The target is the SprT-like protein of Lactiplantibacillus plantarum: MTDLELQQLVATISMHDFHRPFQHRAYFNARLRTTGGRYQLASHDIDINPKMLTDFDEATLIGVIKHELCHYHLHLTKRGYRHRDADFKRLLAQVGGSRYAPAPKQATARPYRYIYECQRCGRRYYRKRRMDTRRYTCGRCQGPIKLV

The starting binder is a nanobody: EVQLVESGGGVVQPGRSLRLSCAASGFPFLLYRMHWVRQAPGKGLEWIGNIGLFSNTNYNPSLKSLVTISRDDSTNTLYLQMNSLRAEDTAIYYCARGREPYSNLLPRDGDFASWGKGTLVTVSS

The predicted pose of the binder on its target:
Amino acid sequence: MTDLELQQLVATISMHDFHRPFQHRAYFNARLRTTGGRYQLASHDIDINPKMLTDFDEATLIGVIKHELCHYHLHLTKRGYRHRDADFKRLLAQVGGSRYAPAPKQATARPYRYIYECQRCGRRYYRKRRMDTRRYTCGRCQGPIKLV
Amino acid sequence: EVQLVESGGGVVQPGRSLRLSCAASGFPFLLYRMHWVRQAPGKGLEWIGNIGLFSNTNYNPSLKSLVTISRDDSTNTLYLQMNSLRAEDTAIYYCARGREPYSNLLPRDGDFASWGKGTLVTVSS
């Protein structure tokens, strides 16, 4: 995946989930070692650890992008953009943000209550609501999925 | 309005290859995992595979060596490359989209939210 493709993805997520255009740069930064992504306060750019693509799944990358877009949109609209701010916590929950962000104290409920596992390949699915396993199978292998 | 339009079907000799296309519109194509499904005459639906973000693909294990799925997010187009075609590959081929963006689940029994009308592939000498 190229920086241009990342730029397109971030812009598409921003419009679809935040209803606001992303107007700055998004790019991969291999120098990020301990974080999945970063919103840069001075430039308003977002950079992403390329290991989010290579070492993790799509859900992880999407969650990190949404997390940084929460900082971006809140900062640019002069609202509470830090992890502890109520505005940030509310927006993150609204857009289904990253499970890698620390859970705030008043949001001690986890964003997903249900873990499902494919009985054939072992892939796990994290859901906020129960899903009807009669209607869905594993998207990787078609195997049956069960609540764990 | 969501639209999915398949093309590229036709009559082809056994052993040949064929590439199908699906033109998508009316939704943010990049954000959806897209699927190929086929139905042979008198048979049920058979899931071929899907493709998500960054060309992440999954295939029906019985078809994995015979097919390749790709996407072009700049033209909102989904592709199915089929190789070494056999008579049993004669079917109507559909592209399909799930109900929600970012989904990595496969609906049972073809319960996709959106379907194309299909393109017929006939493998015949």

The site has two parts. The binder's CDR1, part of CDR2 and Y102 of CDR3 meet a helical face, where the target's L9, L61 and I62 lie among H16, D17 and E58. Much of CDR3 runs along a target loop from M131 to Q142. Numbering is sequential along each chain and follows no antibody scheme. All structures and binding effects here are computed rather than measured, so they may be mistaken. Each round changes the best design so far, called the reference.

Q: What is the expected affinity change for the R33->Y + L53->R + Y102->L + D111->Y variant?

A: A large decrease, with no reliable pose. In the reference, the binder's R33 and D111 form salt bridges with target E58 and R135, while its L53 and Y102 cover target I62. Removing those charge pairs while disturbing the packing probably asks too much, though no single change can be blamed.

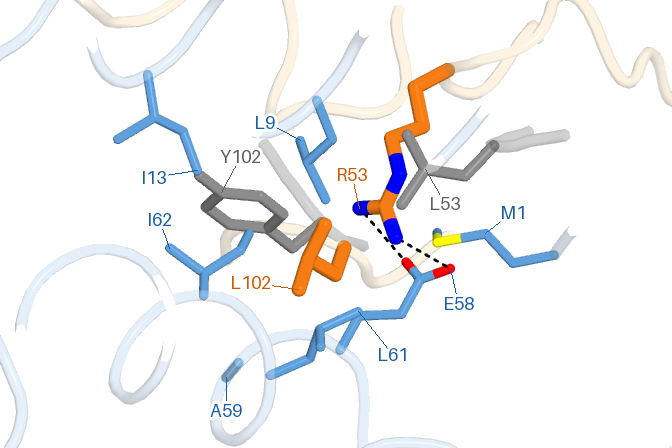
Y102->L and L53->R, with old side chains in gray, new ones in orange, and target residues including I13, E58 and I62 in blue. Throughout, dashed lines are the polar contacts of just the one model drawn; the text counts only contacts that most of the models share.

Q: Does G52->Y + N58->W + Y102->K + L105->Y leave the binder's affinity intact?

A: No, predicted affinity drops sharply, and the binder cannot be placed with confidence. Binder L105 normally nestles against target Y125, M131 and Y136, and binder Y102 lies on target I13 and I62. A bulkier ring may not fit the first patch, and a charged lysine may cover the second poorly.

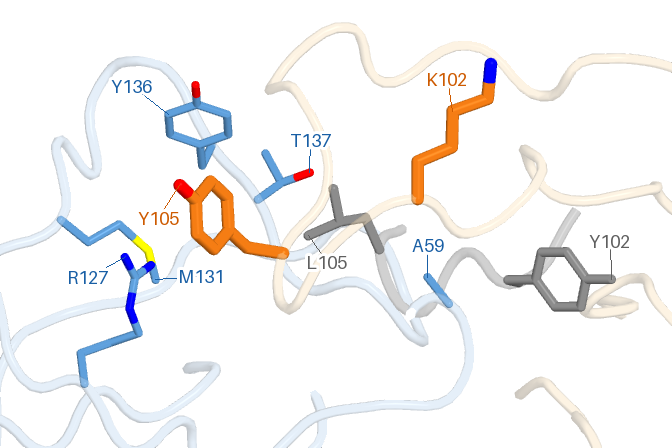
L105->Y and Y102->K with target A59, M131 and Y136, the old binder overlaid on the new pose.

Q: Could G52->H + P107->D cost the binder some of its grip?

A: Yes, the modelled grip loosens greatly, leaving no dependable pose. Binder G52 only grazes target E58, as binder P107 does target R135 and Y136, so lost contacts explain little. Glycine and proline may matter here by shaping their loops.

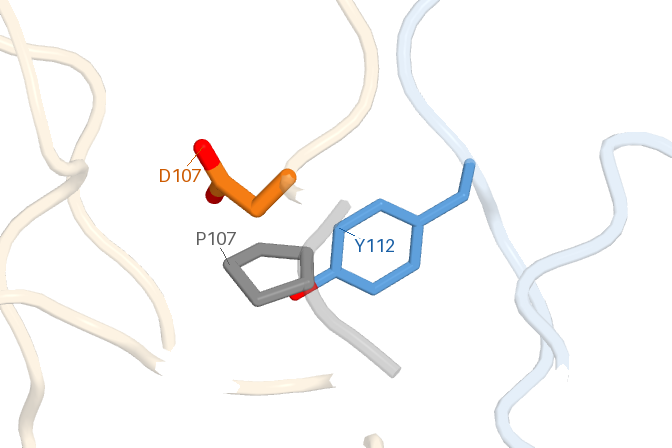
P107->D with target Y112, the old binder overlaid on the new pose.

Q: What affinity change is expected from N58->Y + R99->A + Y102->V + L106->N?

A: None to speak of, and the reference stays. The binder adopts a different pose, however. Its Y58 now meets target A109 and P111, its V102 keeps only target I62, and its N106 lacks the leucine's backbone bonds to target T137. A tie in another pose says little about how these changes suit the original one.

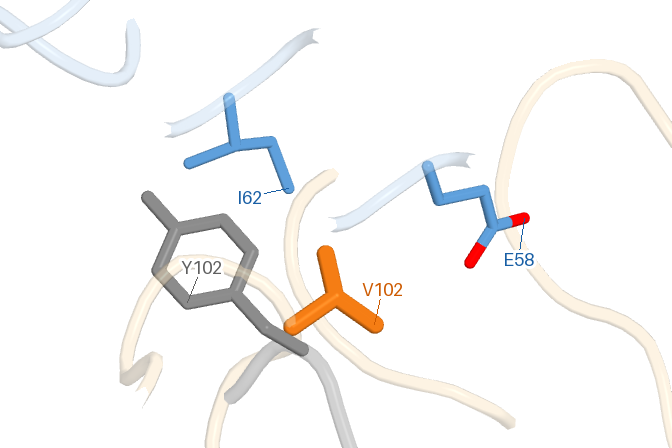
Y102->V with target E58 and I62, the old binder overlaid on the new pose.

Q: Does E100->D + L106->I leave affinity as it is?

A: No, predicted affinity actually rises slightly, and both changes enter the reference. Binder I106 keeps the backbone hydrogen bonds to target T137 and extends its packing from target Q142 to C138 and G139. Isoleucine branches close to the backbone, which may suit chains lying so near each other. Binder position 100 makes no lasting contact either way, but an indirect contribution is possible.

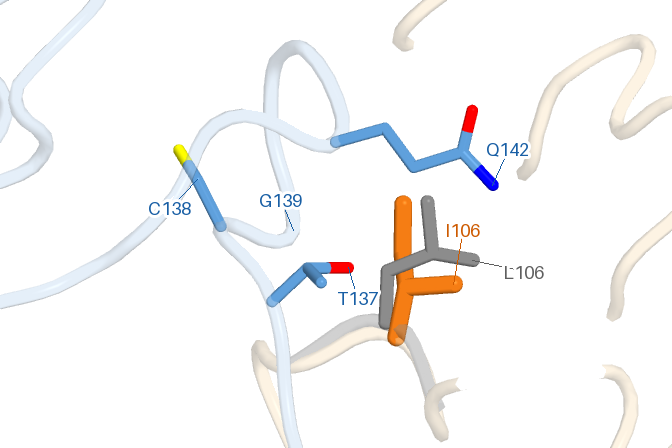
L106->I beside target T137, C138, G139 and Q142.

Q: Could L53->I weaken the binder's hold on the target?

A: No, the predicted hold stays about the same, and the change is not kept. Binder I53 still rests on target I62 but gives up its packing and backbone bond with target E58, which takes a hydrogen bond from binder N56. Either aliphatic side chain seems adequate here.

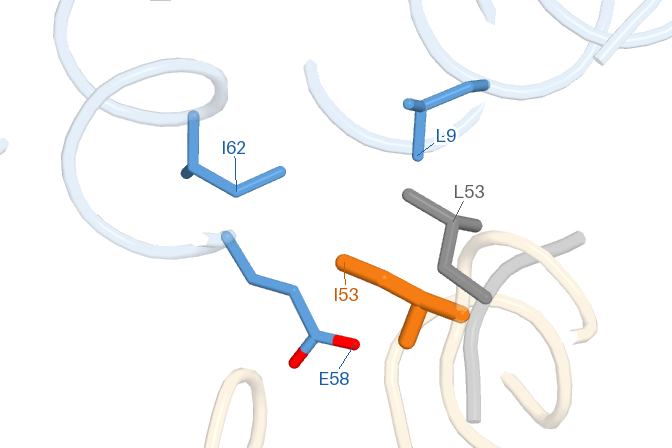
L53->I among target L9, E58 and I62.

Q: What is the expected affinity change for R33->A + L53->I + F54->L + I106->F?

A: A decrease. Binder A33 cannot form the salt bridge to target E58, and the smaller L54 touches target E58 and L61 but loses target M1, L9 and L53. Binder F106 holds the backbone bonds to target T137 yet no longer fits against C138 and G139. Any of these losses could contribute.

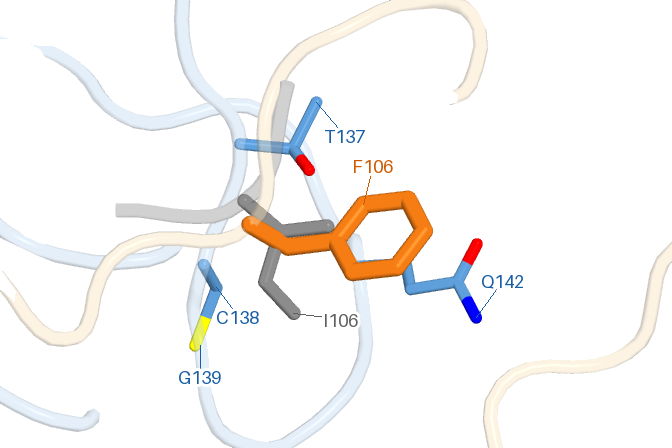
I106->F beside target T137, C138, G139 and Q142.

Q: Does R33->A + F54->L + R99->K + I106->M preserve affinity?

A: Yes, computed affinity is about level, so the reference stands. The salt bridge to target E58 goes again, but the binder's L54 now leans on that glutamate and its N104 hydrogen bonds to it, perhaps compensating. Binder K99 remains a positive charge near target R135, and the flexible M106 lies along target T137 and Q142 with its backbone bonds in place.

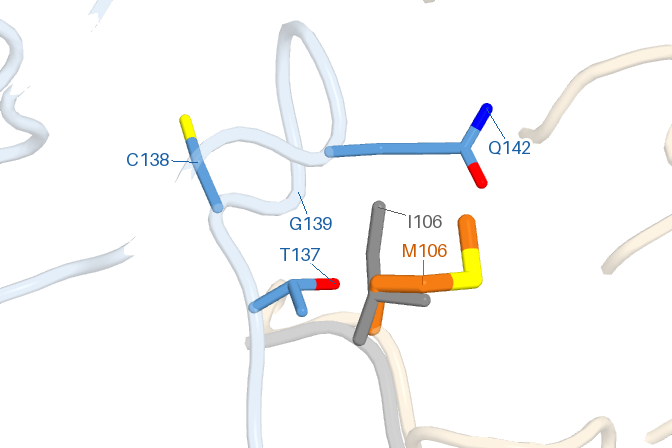
I106->M with target T137, C138, G139 and Q142.

Q: Could G52->R + R99->E + P107->Y + D111->Y cost the binder some grip?

A: Yes, the predicted grip is far looser, and no trustworthy pose emerges. Glutamate at binder position 99 might be expected to complement target R135, but D111->Y removes an existing salt bridge to that same arginine. As in earlier rounds, a large side chain also replaces binder G52, which may have no room for one.

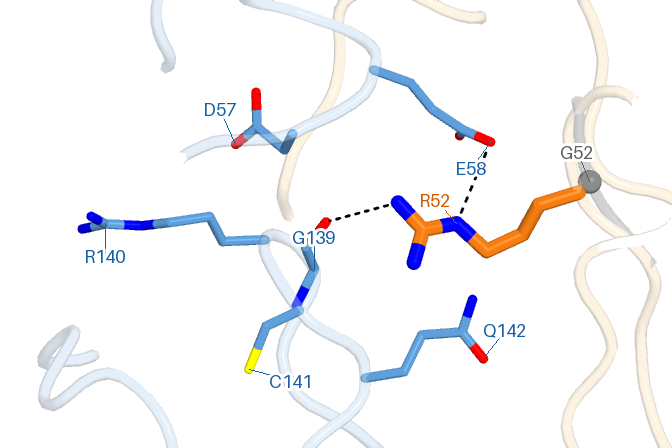
G52->R with target E58, G139 and R140, the old binder overlaid on the new pose.

Q: How is affinity expected to change with R33->A + L53->I + F54->L + I106->L?

A: Hardly at all, and nothing is carried forward. Binder I53 covers target E58 and I62, binder L54 reaches target M1, L53, E58 and L61, and binder L106 stays bonded to target T137. This variant differs from the weaker one of round seven only in having leucine for phenylalanine at 106. That points to the ring as the liability, plausibly because of its rigid bulk.

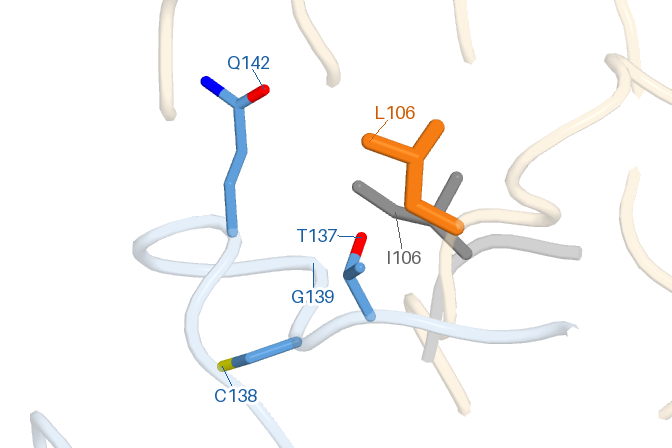
I106->L beside target T137, C138, G139 and Q142.

Q: Does P28->T + R33->A + N104->D + I106->M leave affinity intact?

A: No, predicted affinity falls steeply, and the pose is too uncertain to read. R33->A and I106->M are tolerated together in round eight, so suspicion falls on the other two. In the reference, binder P28 touches target H16, while binder N104 lies on target Y125 and hydrogen bonds to R127 and the backbone of G139. Aspartate near an arginine sounds reasonable, so the contacts leave the cause open.

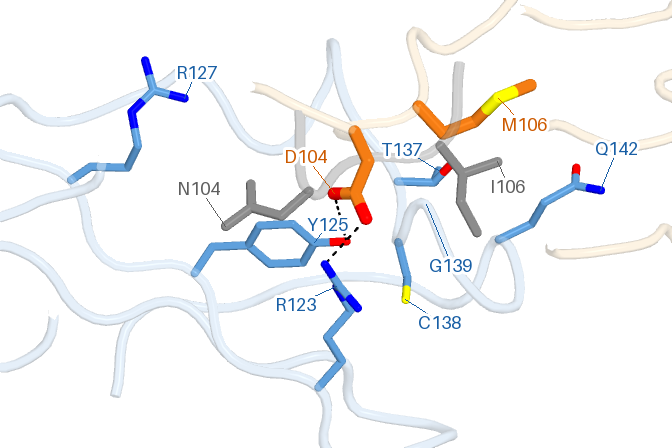
I106->M and N104->D with target Y125, R127, T137 and G139.

Q: Could L53->I + F54->L + S55->G + S103->N loosen the binder's grip?

A: No, the modelled grip tightens, and all four changes join the reference. Binder N103 reaches target Y100, where serine had no regular partner. Binder I53 keeps the leucine's contacts, and L54 trades target L9 for E58. Since those two changes bring no gain in earlier rounds, the new contact or extra backbone freedom at binder G55, which stays clear of the target, may be responsible.

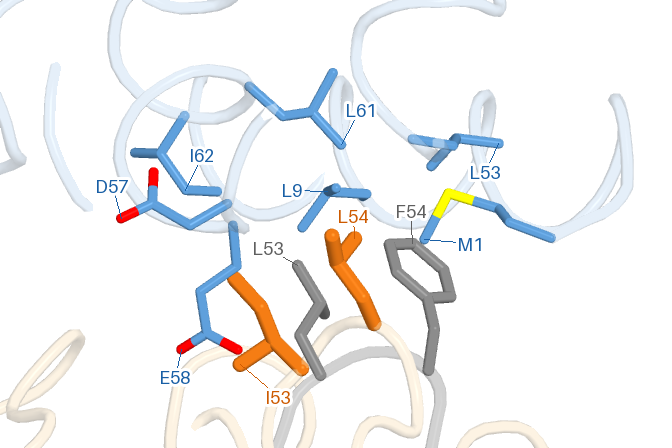
F54->L and L53->I against target M1, L53, E58, L61 and I62.

Q: What is the expected affinity change for the G110->L variant?

A: An increase, and L110 becomes part of the reference. This change stands alone, so the credit is clear, but the contacts hardly explain it. The glycine has no steady partner, and the leucine only brushes target Q142. One possibility is that replacing a flexible glycine steadies CDR3 in its bound shape.

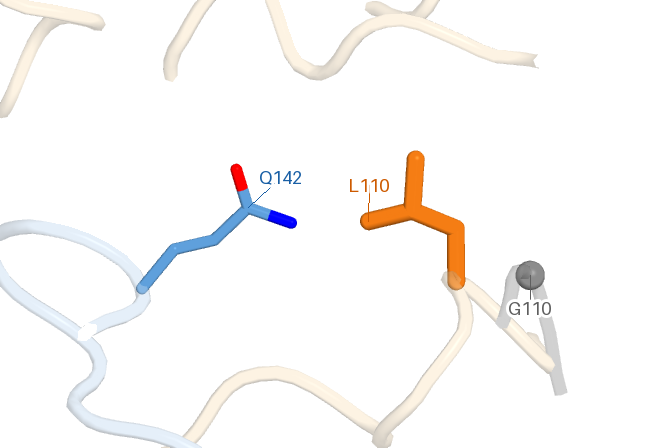
G110->L with target Q142.

Q: Does affinity hold up under L31->Y + L54->I + P101->T + N103->L?

A: No, it is predicted to drop. Binder Y31 gains a hydrogen bond to target D17 but leaves T12 and H16, and binder T101 also loses target H16. Binder I54 no longer reaches target L61. Binder L103 settles against target Y136, which the reference asparagine now only skims. Thinner packing on the helices may outweigh the new contacts.

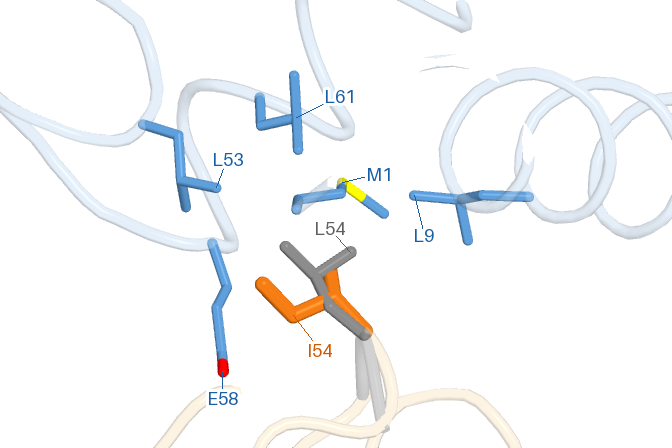
L54->I with target M1, L53, E58 and L61, the old binder overlaid on the new pose.

Q: Could R33->A + N56->S + N103->S + I106->F cost the binder some of its hold?

A: Yes, the computed hold is much weaker, and the pose shifts. Target E58 loses both the salt bridge from binder R33 and the hydrogen bond from binder N56. Binder F106 ends up on target P104, without its backbone pairing to T137. This fits the earlier doubt about a ring at 106, though the other changes may share the blame.

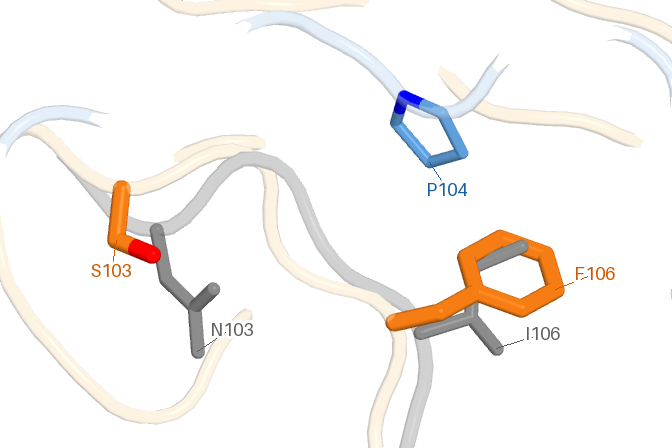
I106->F and N103->S with target P104, the old binder overlaid on the new pose.

Q: What affinity change is expected from L30->M?

A: Nothing appreciable, so leucine stays. Binder M30 keeps the contacts with target Q8 and L9 and loses T12. This stretch of helix appears to accept either hydrophobic side chain.

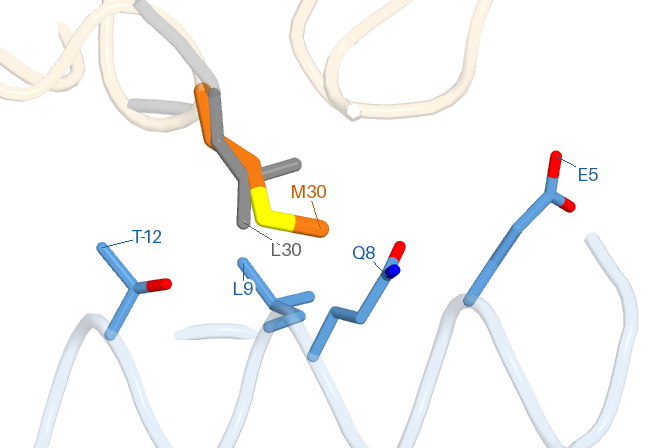
L30->M beside target E5, Q8, L9 and T12.

Q: Does N103->F leave the binder's affinity intact?

A: Not quite: predicted affinity slips slightly, and asparagine stays. The ring lies against target Y100 and Y136, but binder R108 loses its hydrogen bonds to the backbone of target T133 and R134, as binder N58 does with target G139. The added packing may come at the expense of the polar fit along the loop.

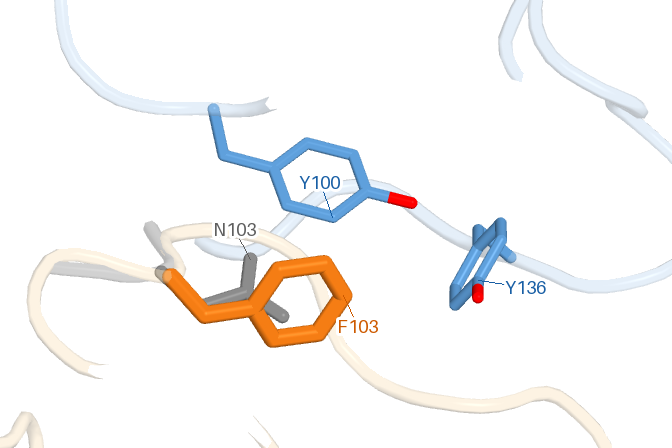
N103->F with target Y100 and Y136.

The best design overall comes from round thirteen and carries L53->I + F54->L + S55->G + E100->D + S103->N + L106->I + G110->L. It is predicted to bind far better than the start, with moderate confidence in the modelled interface.

Its sequence is: EVQLVESGGGVVQPGRSLRLSCAASGFPFLLYRMHWVRQAPGKGLEWIGNIGILGNTNYNPSLKSLVTISRDDSTNTLYLQMNSLRAEDTAIYYCARGRDPYNNLIPRDLDFASWGKGTLVTVSS

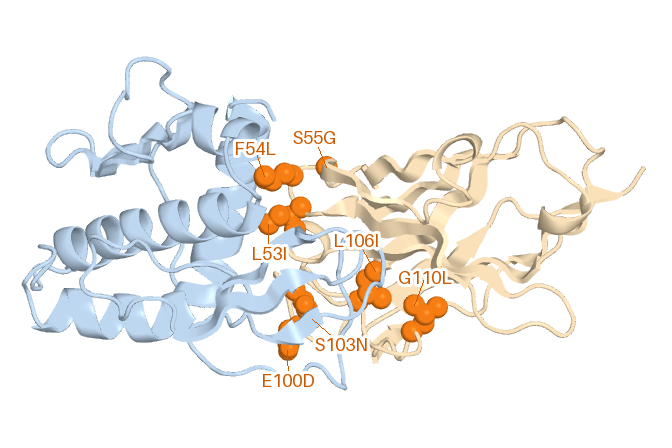
The whole final complex, with the target pale blue, the binder pale orange and side chains that differ from the start as orange spheres.

Along the target's loop, the predictions favor a binder that hydrogen bonds to the backbone. Binder position 106 pairs with target T137 and does well with isoleucine, while leucine and methionine appear tolerable. Binder R108 holds target T133 through R135, binder N50 and N58 bond to target G139, and binder N104 and L105 cover target Y125. Nearby in CDR3, leucine is favored over glycine at 110, and asparagine narrowly over phenylalanine at 103.

On the helices, the predictions favor medium-sized hydrophobic side chains at binder positions 30, 31, 53 and 54. The best design also keeps P101 against target H16 and Y102 between target D17 and I62. Its R33 and N56 give target E58 polar partners, although the salt bridge is dispensable in some combinations.

The clearest thing to avoid is phenylalanine at binder position 106. Large side chains at binder G52, replacements for P107 and tyrosine at 111 also deserve caution: they appear only in variants with far weaker predicted binding, though none is tested alone.